Side chain choices in a minibinder against ribosomal protein L7ae

The starting design is a 77-residue minibinder that lays two helices against a mostly helical face of its target, the 50S ribosomal protein L7ae from Bacillota. Every structure and outcome here is a computer prediction, and none comes from an experiment.

Target sequence: MTSREQIGNLLGLACRARKTVCGDFAAVSHLKKRTVPMLFLARDGGDDNVEKYRRLAERKSIRVIDIFTKEELGRAVGKTQNVVVLLTDAGFARAIEKAMRAMDKGGN

Starting design: SEEKERLLDLLFEVAETLAQVNAERRRRPDAPGDEEESRKIRRLIREYLRLFRDVQRGADPEAVRRGAAAIFRALAQ

A model of the two together, with the target as the first chain:
Amino acid sequence: MTSREQIGNLLGLACRARKTVCGDFAAVSHLKKRTVPMLFLARDGGDDNVEKYRRLAERKSIRVIDIFTKEELGRAVGKTQNVVVLLTDAGFARAIEKAMRAMDKGGN
Amino acid sequence: SEEKERLLDLLFEVAETLAQVNAERRRRPDAPGDEEESRKIRRLIREYLRLFRDVQRGADPEAVRRGAAAIFRALAQ
Repeated sequence: MTSREQIGNLLGLACRARKTVCGDFAAVSHLKKRTVPMLFLARDGGDDNVEKYRRLAERKSIRVIDIFTKEELGRAVGKTQNVVVLLTDAGFARAIEKAMRAMDKGGN
Repeated sequence: SEEKERLLDLLFEVAETLAQVNAERRRRPDAPGDEEESRKIRRLIREYLRLFRDVQRGADPEAVRRGAAAIFRALAQ
């Protein structure tokens, strides 16, 4: 199993646990009220949406994971596609960070 | 502390195993016994989340190890 598959599987598990916020309106509304440990951003999202979320993440020091397309993100959370997913749980975020580090070391 | 890091590494393995099992189930959503398997995975996710909080609170390492082992045993059934 590749590190990329591991990260996608962990995101799907977090979604199952109701530890994700999906979709542009819900994500903006959530971030107005509170921060999150991690944000997934589709690398092929529209320019305006991508820039908006990168700015929000910078201001709040939120880790951004941008290795997935909107189709891949949608599939992970049970939709056809999705541009943004907030991860609200520190435990899943730590697991995904560890998998990201393994991917960087292995050249996956 | 080193003990806390070892416990968090153990919980990473639990999370990875749960995530793999959940992903395999999603590829076959209507297989026989799917409802029972779905409830079991949901219960084990709650146990994983509880163990993570316990480690952050400095709980007894042996209690955390027993909890992780119980999750692995349940996944093997």

The binder's first helix begins beside the target's basic Arg94 and Lys98, where binder Glu5 and Asp9 form salt bridges. It then crosses a nonpolar patch around target Leu10 and Leu13. On the binder's second helix, Ser38 hydrogen bonds to target Arg16, Ile45 rests against target Leu13, Arg16 and Ala17, and Tyr48, Leu49 and Phe52 cover the target from Ala90 to Phe92. Each design below makes one substitution in the best design so far and is compared with it.

1. E16L replaces a glutamate on the binder's first helix that lies against target Gln6 and Leu10. Predicted affinity rises sharply, and this becomes the best design so far. Leucine touches the same target residues, while binder Ala23 loses its contact with target Asn9. The likely gain is that target Leu10 now has a hydrocarbon neighbor in place of a charged group that is costly to shield from water.

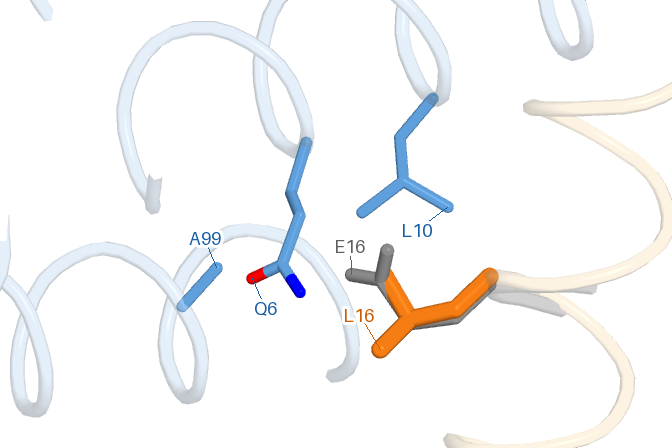
E16L beside target Gln6, Leu10 and Ala99, with the old side chain in gray, the new one in orange and the target's residues in blue. In every panel, a dashed line is a polar contact in that particular model; a bond that most other predictions lack is treated as absent in the text.

2. A19T puts threonine in place of a first-helix alanine nestled among target Asn9, Leu10 and Leu13. The substitution is predicted to be very damaging, so alanine stays. Threonine keeps those neighbors and adds a hydrogen bond to target Gln6, but the binder shifts. Its Glu5 and Leu8 let go of target Arg94 and its Asp9 of target Lys98, while its Phe12 and Glu13 pick up new contacts. A side chain that branches next to the backbone probably does not fit here without displacing the helix.

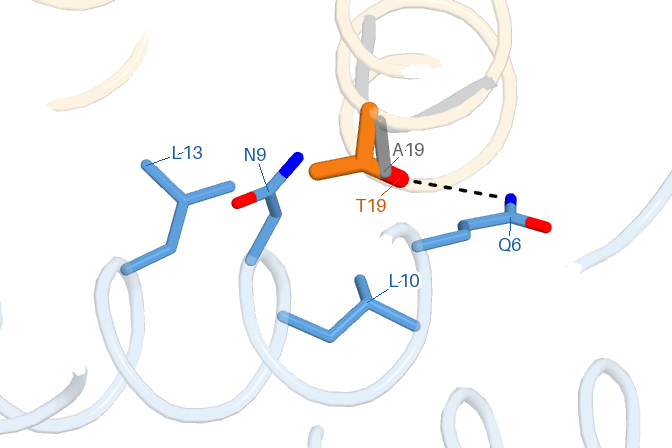
A19T with target Gln6, Asn9, Leu10 and Leu13, the old binder superimposed on the new pose.

3. F52M exchanges a second-helix phenylalanine, which here rests on target Ala90, Gly91 and Arg94, for methionine. Predicted affinity is essentially unchanged, and the substitution is not carried forward. Methionine reaches only target Gly91, which suggests that the ring's broader coverage adds little.

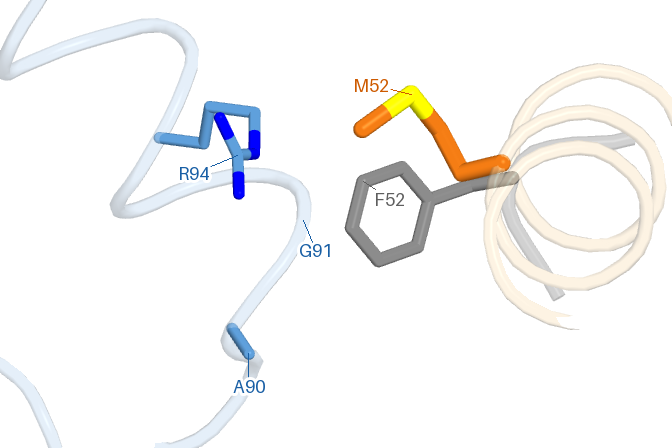
F52M with target Ala90, Gly91 and Arg94.

4. L16T shortens the binder leucine that meets target Gln6 and Leu10. The change is predicted to be tolerated, with no clear gain, so leucine remains. Threonine gives up target Gln6 but still touches Leu10. Its methyl group may supply enough nonpolar surface for this spot.

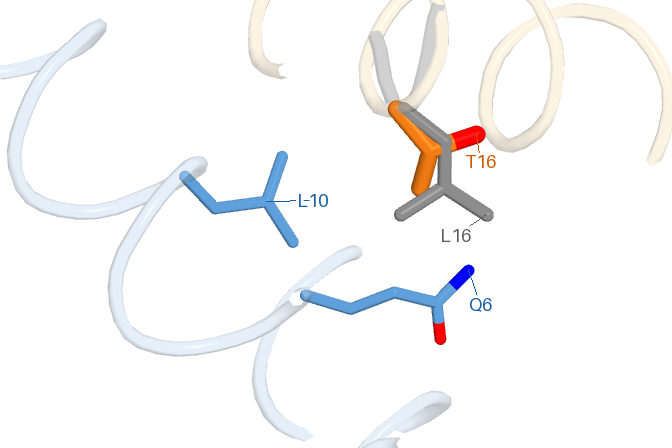
L16T next to target Gln6 and Leu10.

5. A15G removes the methyl group of a first-helix alanine that only grazes target Leu10, Leu13 and Ala95. This is computed to be unfavorable and is dropped. Glycine stays faintly in touch with the two leucines but not with Ala95, and binder Arg42 ends up near the similarly charged target Arg18. The methyl may fill a small gap, and glycine also tends to make a helix less stable.

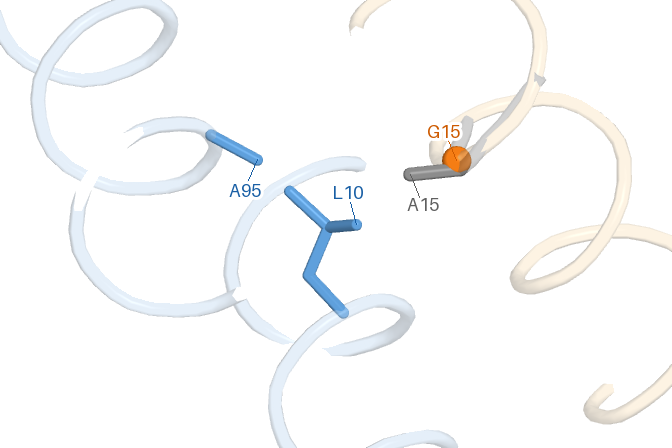
A15G with target Leu10 and Ala95.

6. F12L swaps in leucine for the first-helix phenylalanine that lies across target Ala95, Lys98 and Ala99. Predicted affinity falls steeply, and the best design so far is unchanged. The binder can no longer be placed on the target with confidence, so no contacts are available to explain the loss. Being hydrophobic is apparently not enough at this position.

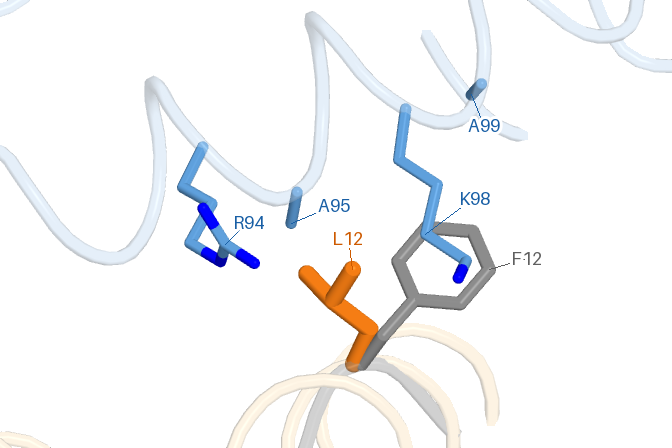
F12L overlaid on the earlier design's pose, with target Arg94, Ala95, Lys98 and Ala99.

7. I41Q places glutamine where a second-helix isoleucine brushes target Arg16. The design is computed to bind about as well as before, and isoleucine is retained. Glutamine makes only glancing contact with target Leu13 and Arg16. The position seems peripheral enough to take either a polar or a nonpolar side chain.

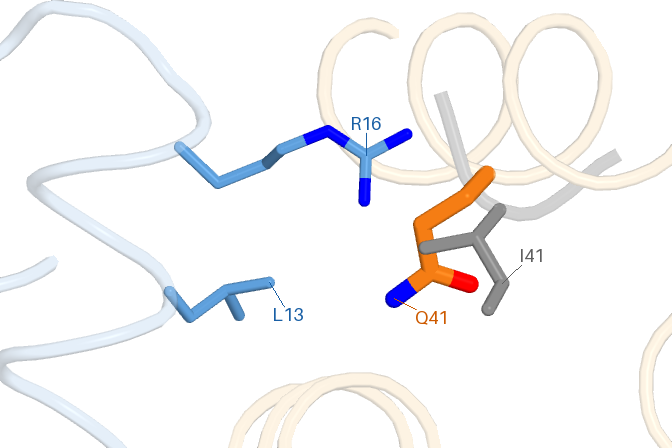
I41Q near target Leu13 and Arg16.

8. A19H brings an imidazole ring to the binder site where alanine meets target Asn9, Leu10 and Leu13. It is computed to be strongly unfavorable and is set aside. No reliable bound arrangement emerges. The likeliest reading is that a rigid ring cannot fit where the binder and target helices approach so closely.

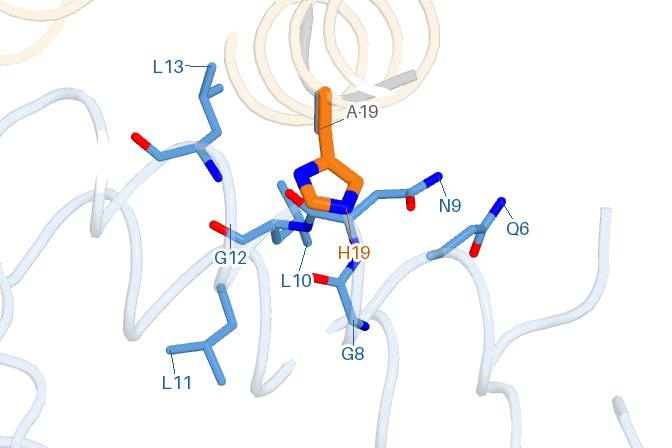
A19H overlaid on the earlier design's pose, with target residues including Gln6, Asn9, Leu10 and Leu13.

9. L16Q turns the binder leucine against target Gln6 and Leu10 into glutamine. Predicted affinity falls, so leucine is kept. Glutamine touches the same residues, which points to chemistry as the cause. Glutamate and glutamine both trail leucine here while threonine keeps pace, so a long side chain with a polar tip, charged or not, seems a poor partner for target Leu10.

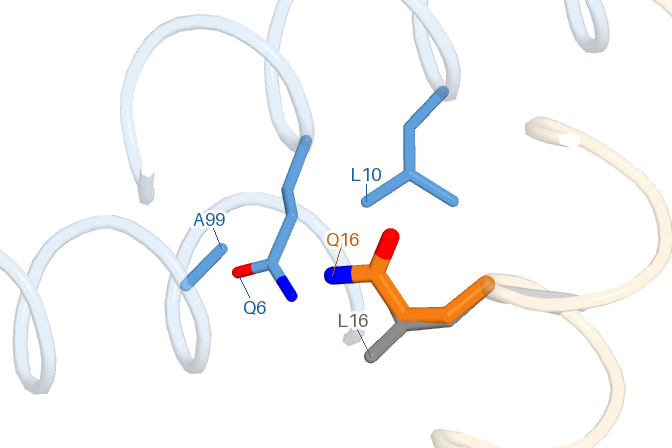
L16Q with target Gln6, Leu10 and Ala99.

10. A19I gives the binder a larger hydrophobic side chain in place of the alanine among target Asn9, Leu10 and Leu13. The result is a large drop in predicted affinity, and alanine stays. Isoleucine extends its reach to target Met1 and Gln6, and the second helix gains some contacts. However, binder Leu16, Leu18 and Gln20 lose hold of target Leu10, Leu13 and Met1, respectively. The branched side chain probably acts as a wedge, touching more of the target itself while lifting its neighbors away.

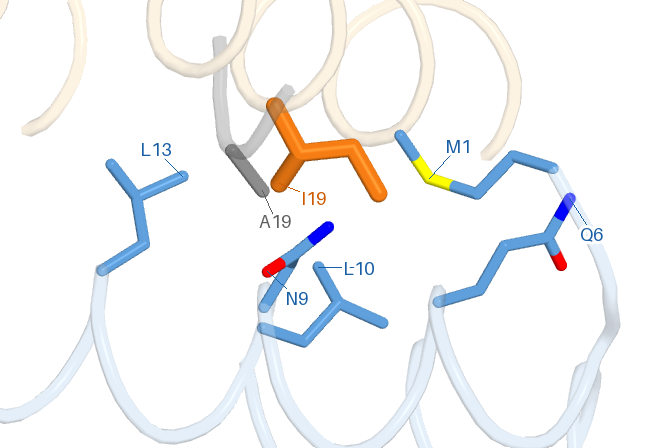
A19I among target Met1, Gln6, Asn9, Leu10 and Leu13.

11. L8D introduces an acid early in the first helix, where leucine leans on target Arg94. The substitution is predicted to be neutral and is not adopted. Aspartate forms salt bridges with target Arg94 and Lys98, but binder Glu5 loses its own bridge to Arg94, and binder Tyr48 no longer rests on target Phe92. The gains and losses may simply cancel.

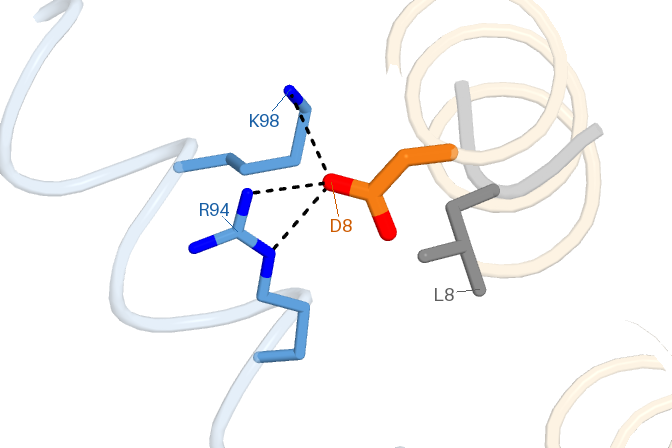
L8D with target Arg94 and Lys98.

12. A15W installs tryptophan at the binder alanine that sits just within reach of target Leu10, Leu13 and Ala95. This is predicted to be severely damaging and is discarded. The complex has no dependable modelled structure. Alanine's light contacts probably reflect a narrow gap, far too small for an indole ring.

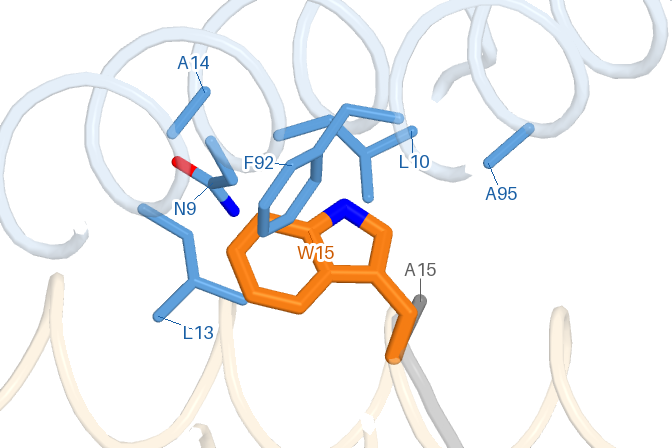
A15W overlaid on the earlier design's pose, with target Asn9, Leu10, Leu13, Ala14, Phe92 and Ala95.

13. A15Y puts tyrosine at the same binder position, where alanine skims target Leu10, Leu13 and Ala95. Predicted affinity falls a long way, leaving alanine in place. Where the binder sits is again uncertain. Together with the glycine and tryptophan designs, this suggests a space suited to about one methyl group.

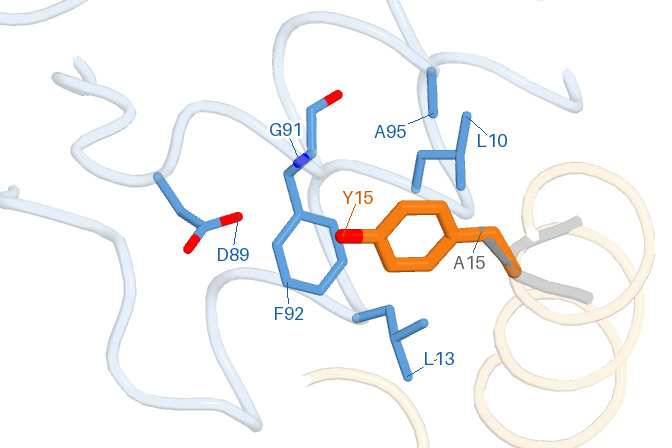
A15Y with target Leu10, Leu13, Asp89, Gly91, Phe92 and Ala95.

14. F12D replaces the binder phenylalanine on target Ala95, Lys98 and Ala99 with aspartate. The substitution is computed to be favorable and joins E16L in the best design so far. Aspartate lies against target Arg94, Ala95 and Lys98 and forms salt bridges with both basic residues. Binder Asp9 also pairs with target Arg94, binder Ala23 regains target Asn9, and binder Leu49 moves from target Phe92 to Lys19. Charge pairing, which leucine could not offer, probably more than repays the loss of the ring.

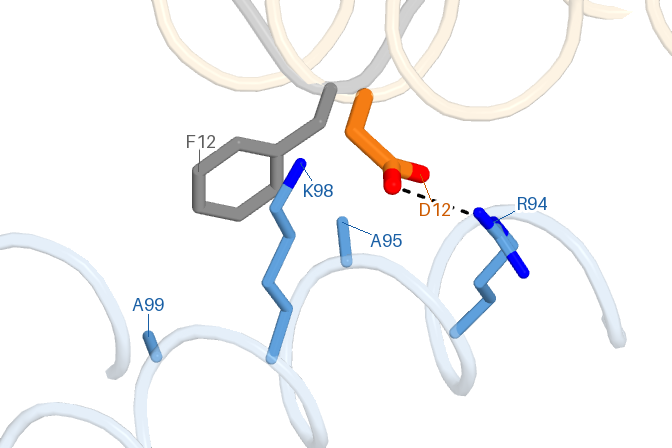
F12D with target Arg94, Ala95, Lys98 and Ala99.

15. A19S adds a hydroxyl to the binder alanine that faces target Asn9, Leu10 and Leu13. It is predicted to be tolerated but no better, so alanine carries on. Serine keeps the same contacts. Being small and unbranched, it seems to fit where threonine, isoleucine and histidine do not.

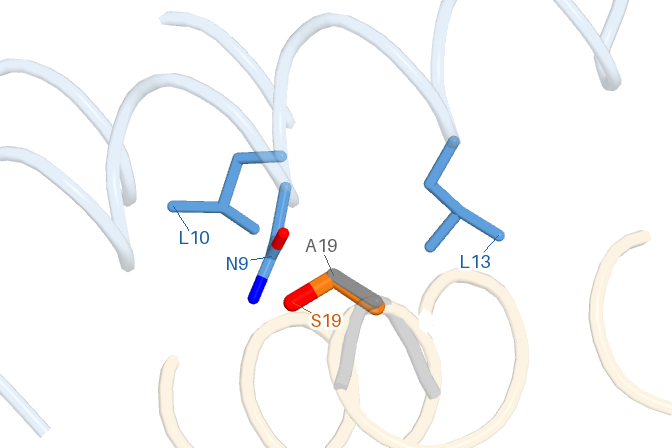
A19S against target Asn9, Leu10 and Leu13.

16. R42Q removes the charge from a second-helix arginine that sits at the edge of contact with target Arg16. Predicted affinity holds level, and arginine stays. Glutamine makes a hydrogen bond to target Arg16. The contacts do not show why this brings no gain, though an exposed hydrogen bond competes with water and is often worth little.

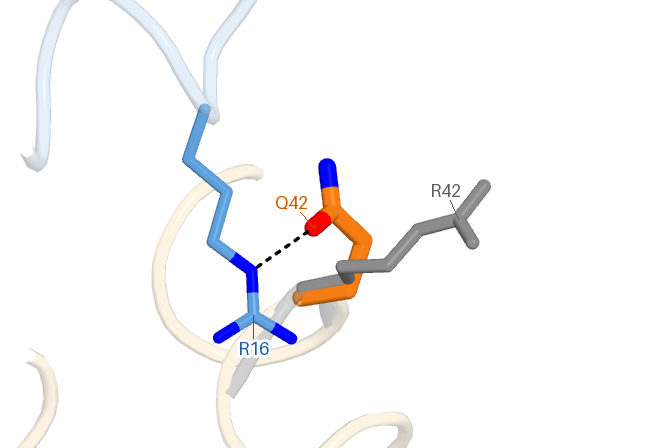
R42Q beside target Arg16.

17. A23E puts glutamate late in the first helix, where alanine touches target Asn9. Computed binding is much the same, and the substitution is not kept. Glutamate still meets target Asn9, while binder Arg26 loses its hydrogen bond to the backbone of target Ala76. One helical turn beyond position 19, there appears to be room for a longer side chain.

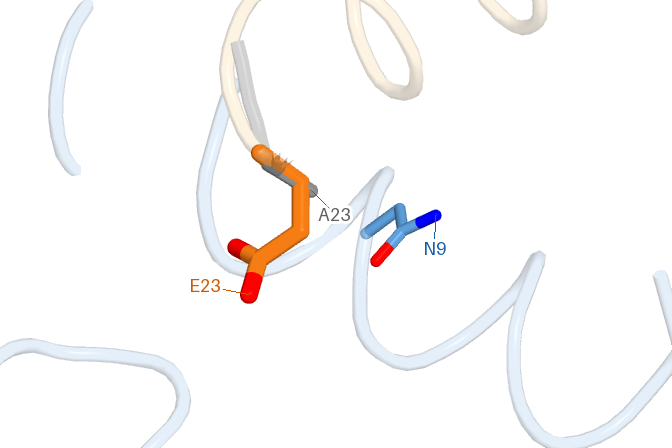
A23E with target Asn9.

18. E13D shortens a first-helix glutamate that has no lasting contact with the target. The change is predicted to make no real difference, so glutamate remains. Aspartate finds no consistent partner either, and keeping the same charge at an unengaged position probably leaves the interface as it was.

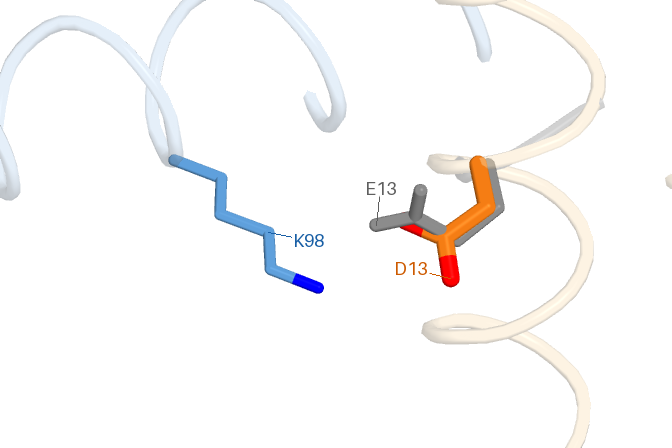
E13D with target Lys98.

19. A19Q sets a long, flexible side chain where the binder's alanine meets target Asn9, Leu10 and Leu13. This is computed to be unfavorable and is not carried forward. Glutamine keeps those contacts, reaches target Gln6 and hydrogen bonds to target Asn9, and binder Leu49 regains target Phe92. But binder Leu16, Gln20 and Ala23 part from target Leu10, Met1 and Asn9, respectively. Extra bulk again seems to push the neighbors off, though glutamine's flexibility may soften the cost compared with the branched and ring-shaped side chains.

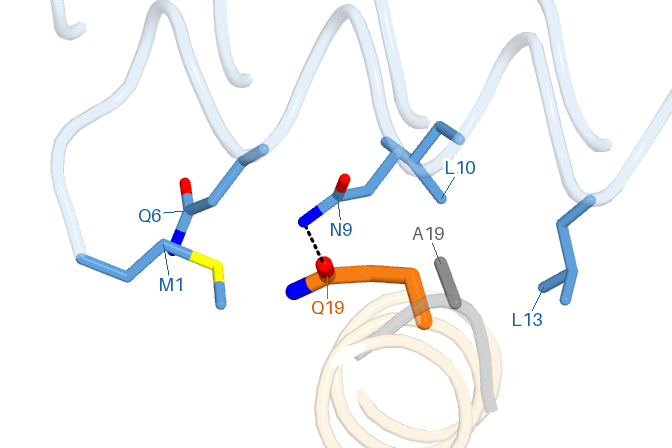
A19Q among target Met1, Gln6, Asn9, Leu10 and Leu13.

The best design overall is design 14, which carries E16L and F12D. Its predicted binding is far better than that of the starting design, and its interface is modelled with confidence.

Final design: SEEKERLLDLLDEVALTLAQVNAERRRRPDAPGDEEESRKIRRLIREYLRLFRDVQRGADPEAVRRGAAAIFRALAQ

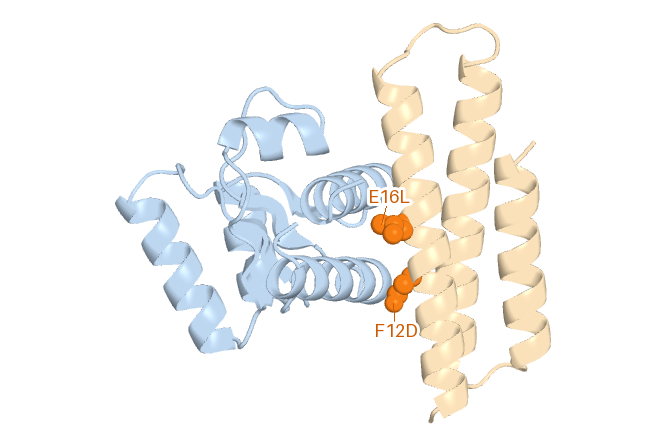
The whole final complex, with the target in pale blue, the binder in pale orange and the side chains that differ from the start, Asp12 and Leu16, as orange spheres.

The predictions favor a binder whose first helix lies close against target Leu10 and Leu13. That calls for alanine at binder position 15, alanine or serine at 19, and a side chain at 16 that offers nonpolar surface, with leucine and threonine doing about equally well. Beside target Arg94 and Lys98 they favor aspartate at binder position 12, accompanied by the salt bridges of Glu5 and Asp9. Placement of the charge seems to matter, since aspartate at position 8 brings no predicted gain.

In the final model, binder Leu18 and Ile45 also cover target Leu13, binder Asn22 and Ser38 hydrogen bond to target Arg16, and binder Tyr48 engages target Gly91 and Phe92, though no substitution tests these positions. Binder positions 8, 13, 23, 41, 42 and 52 each accept the one alternative tried. What the predictions disfavor is glycine or a large ring at 15, anything tried that is bigger than serine at 19, a long polar side chain at 16, and leucine at 12. Where the helices meet most closely, they favor small side chains that let the neighboring residues reach the target.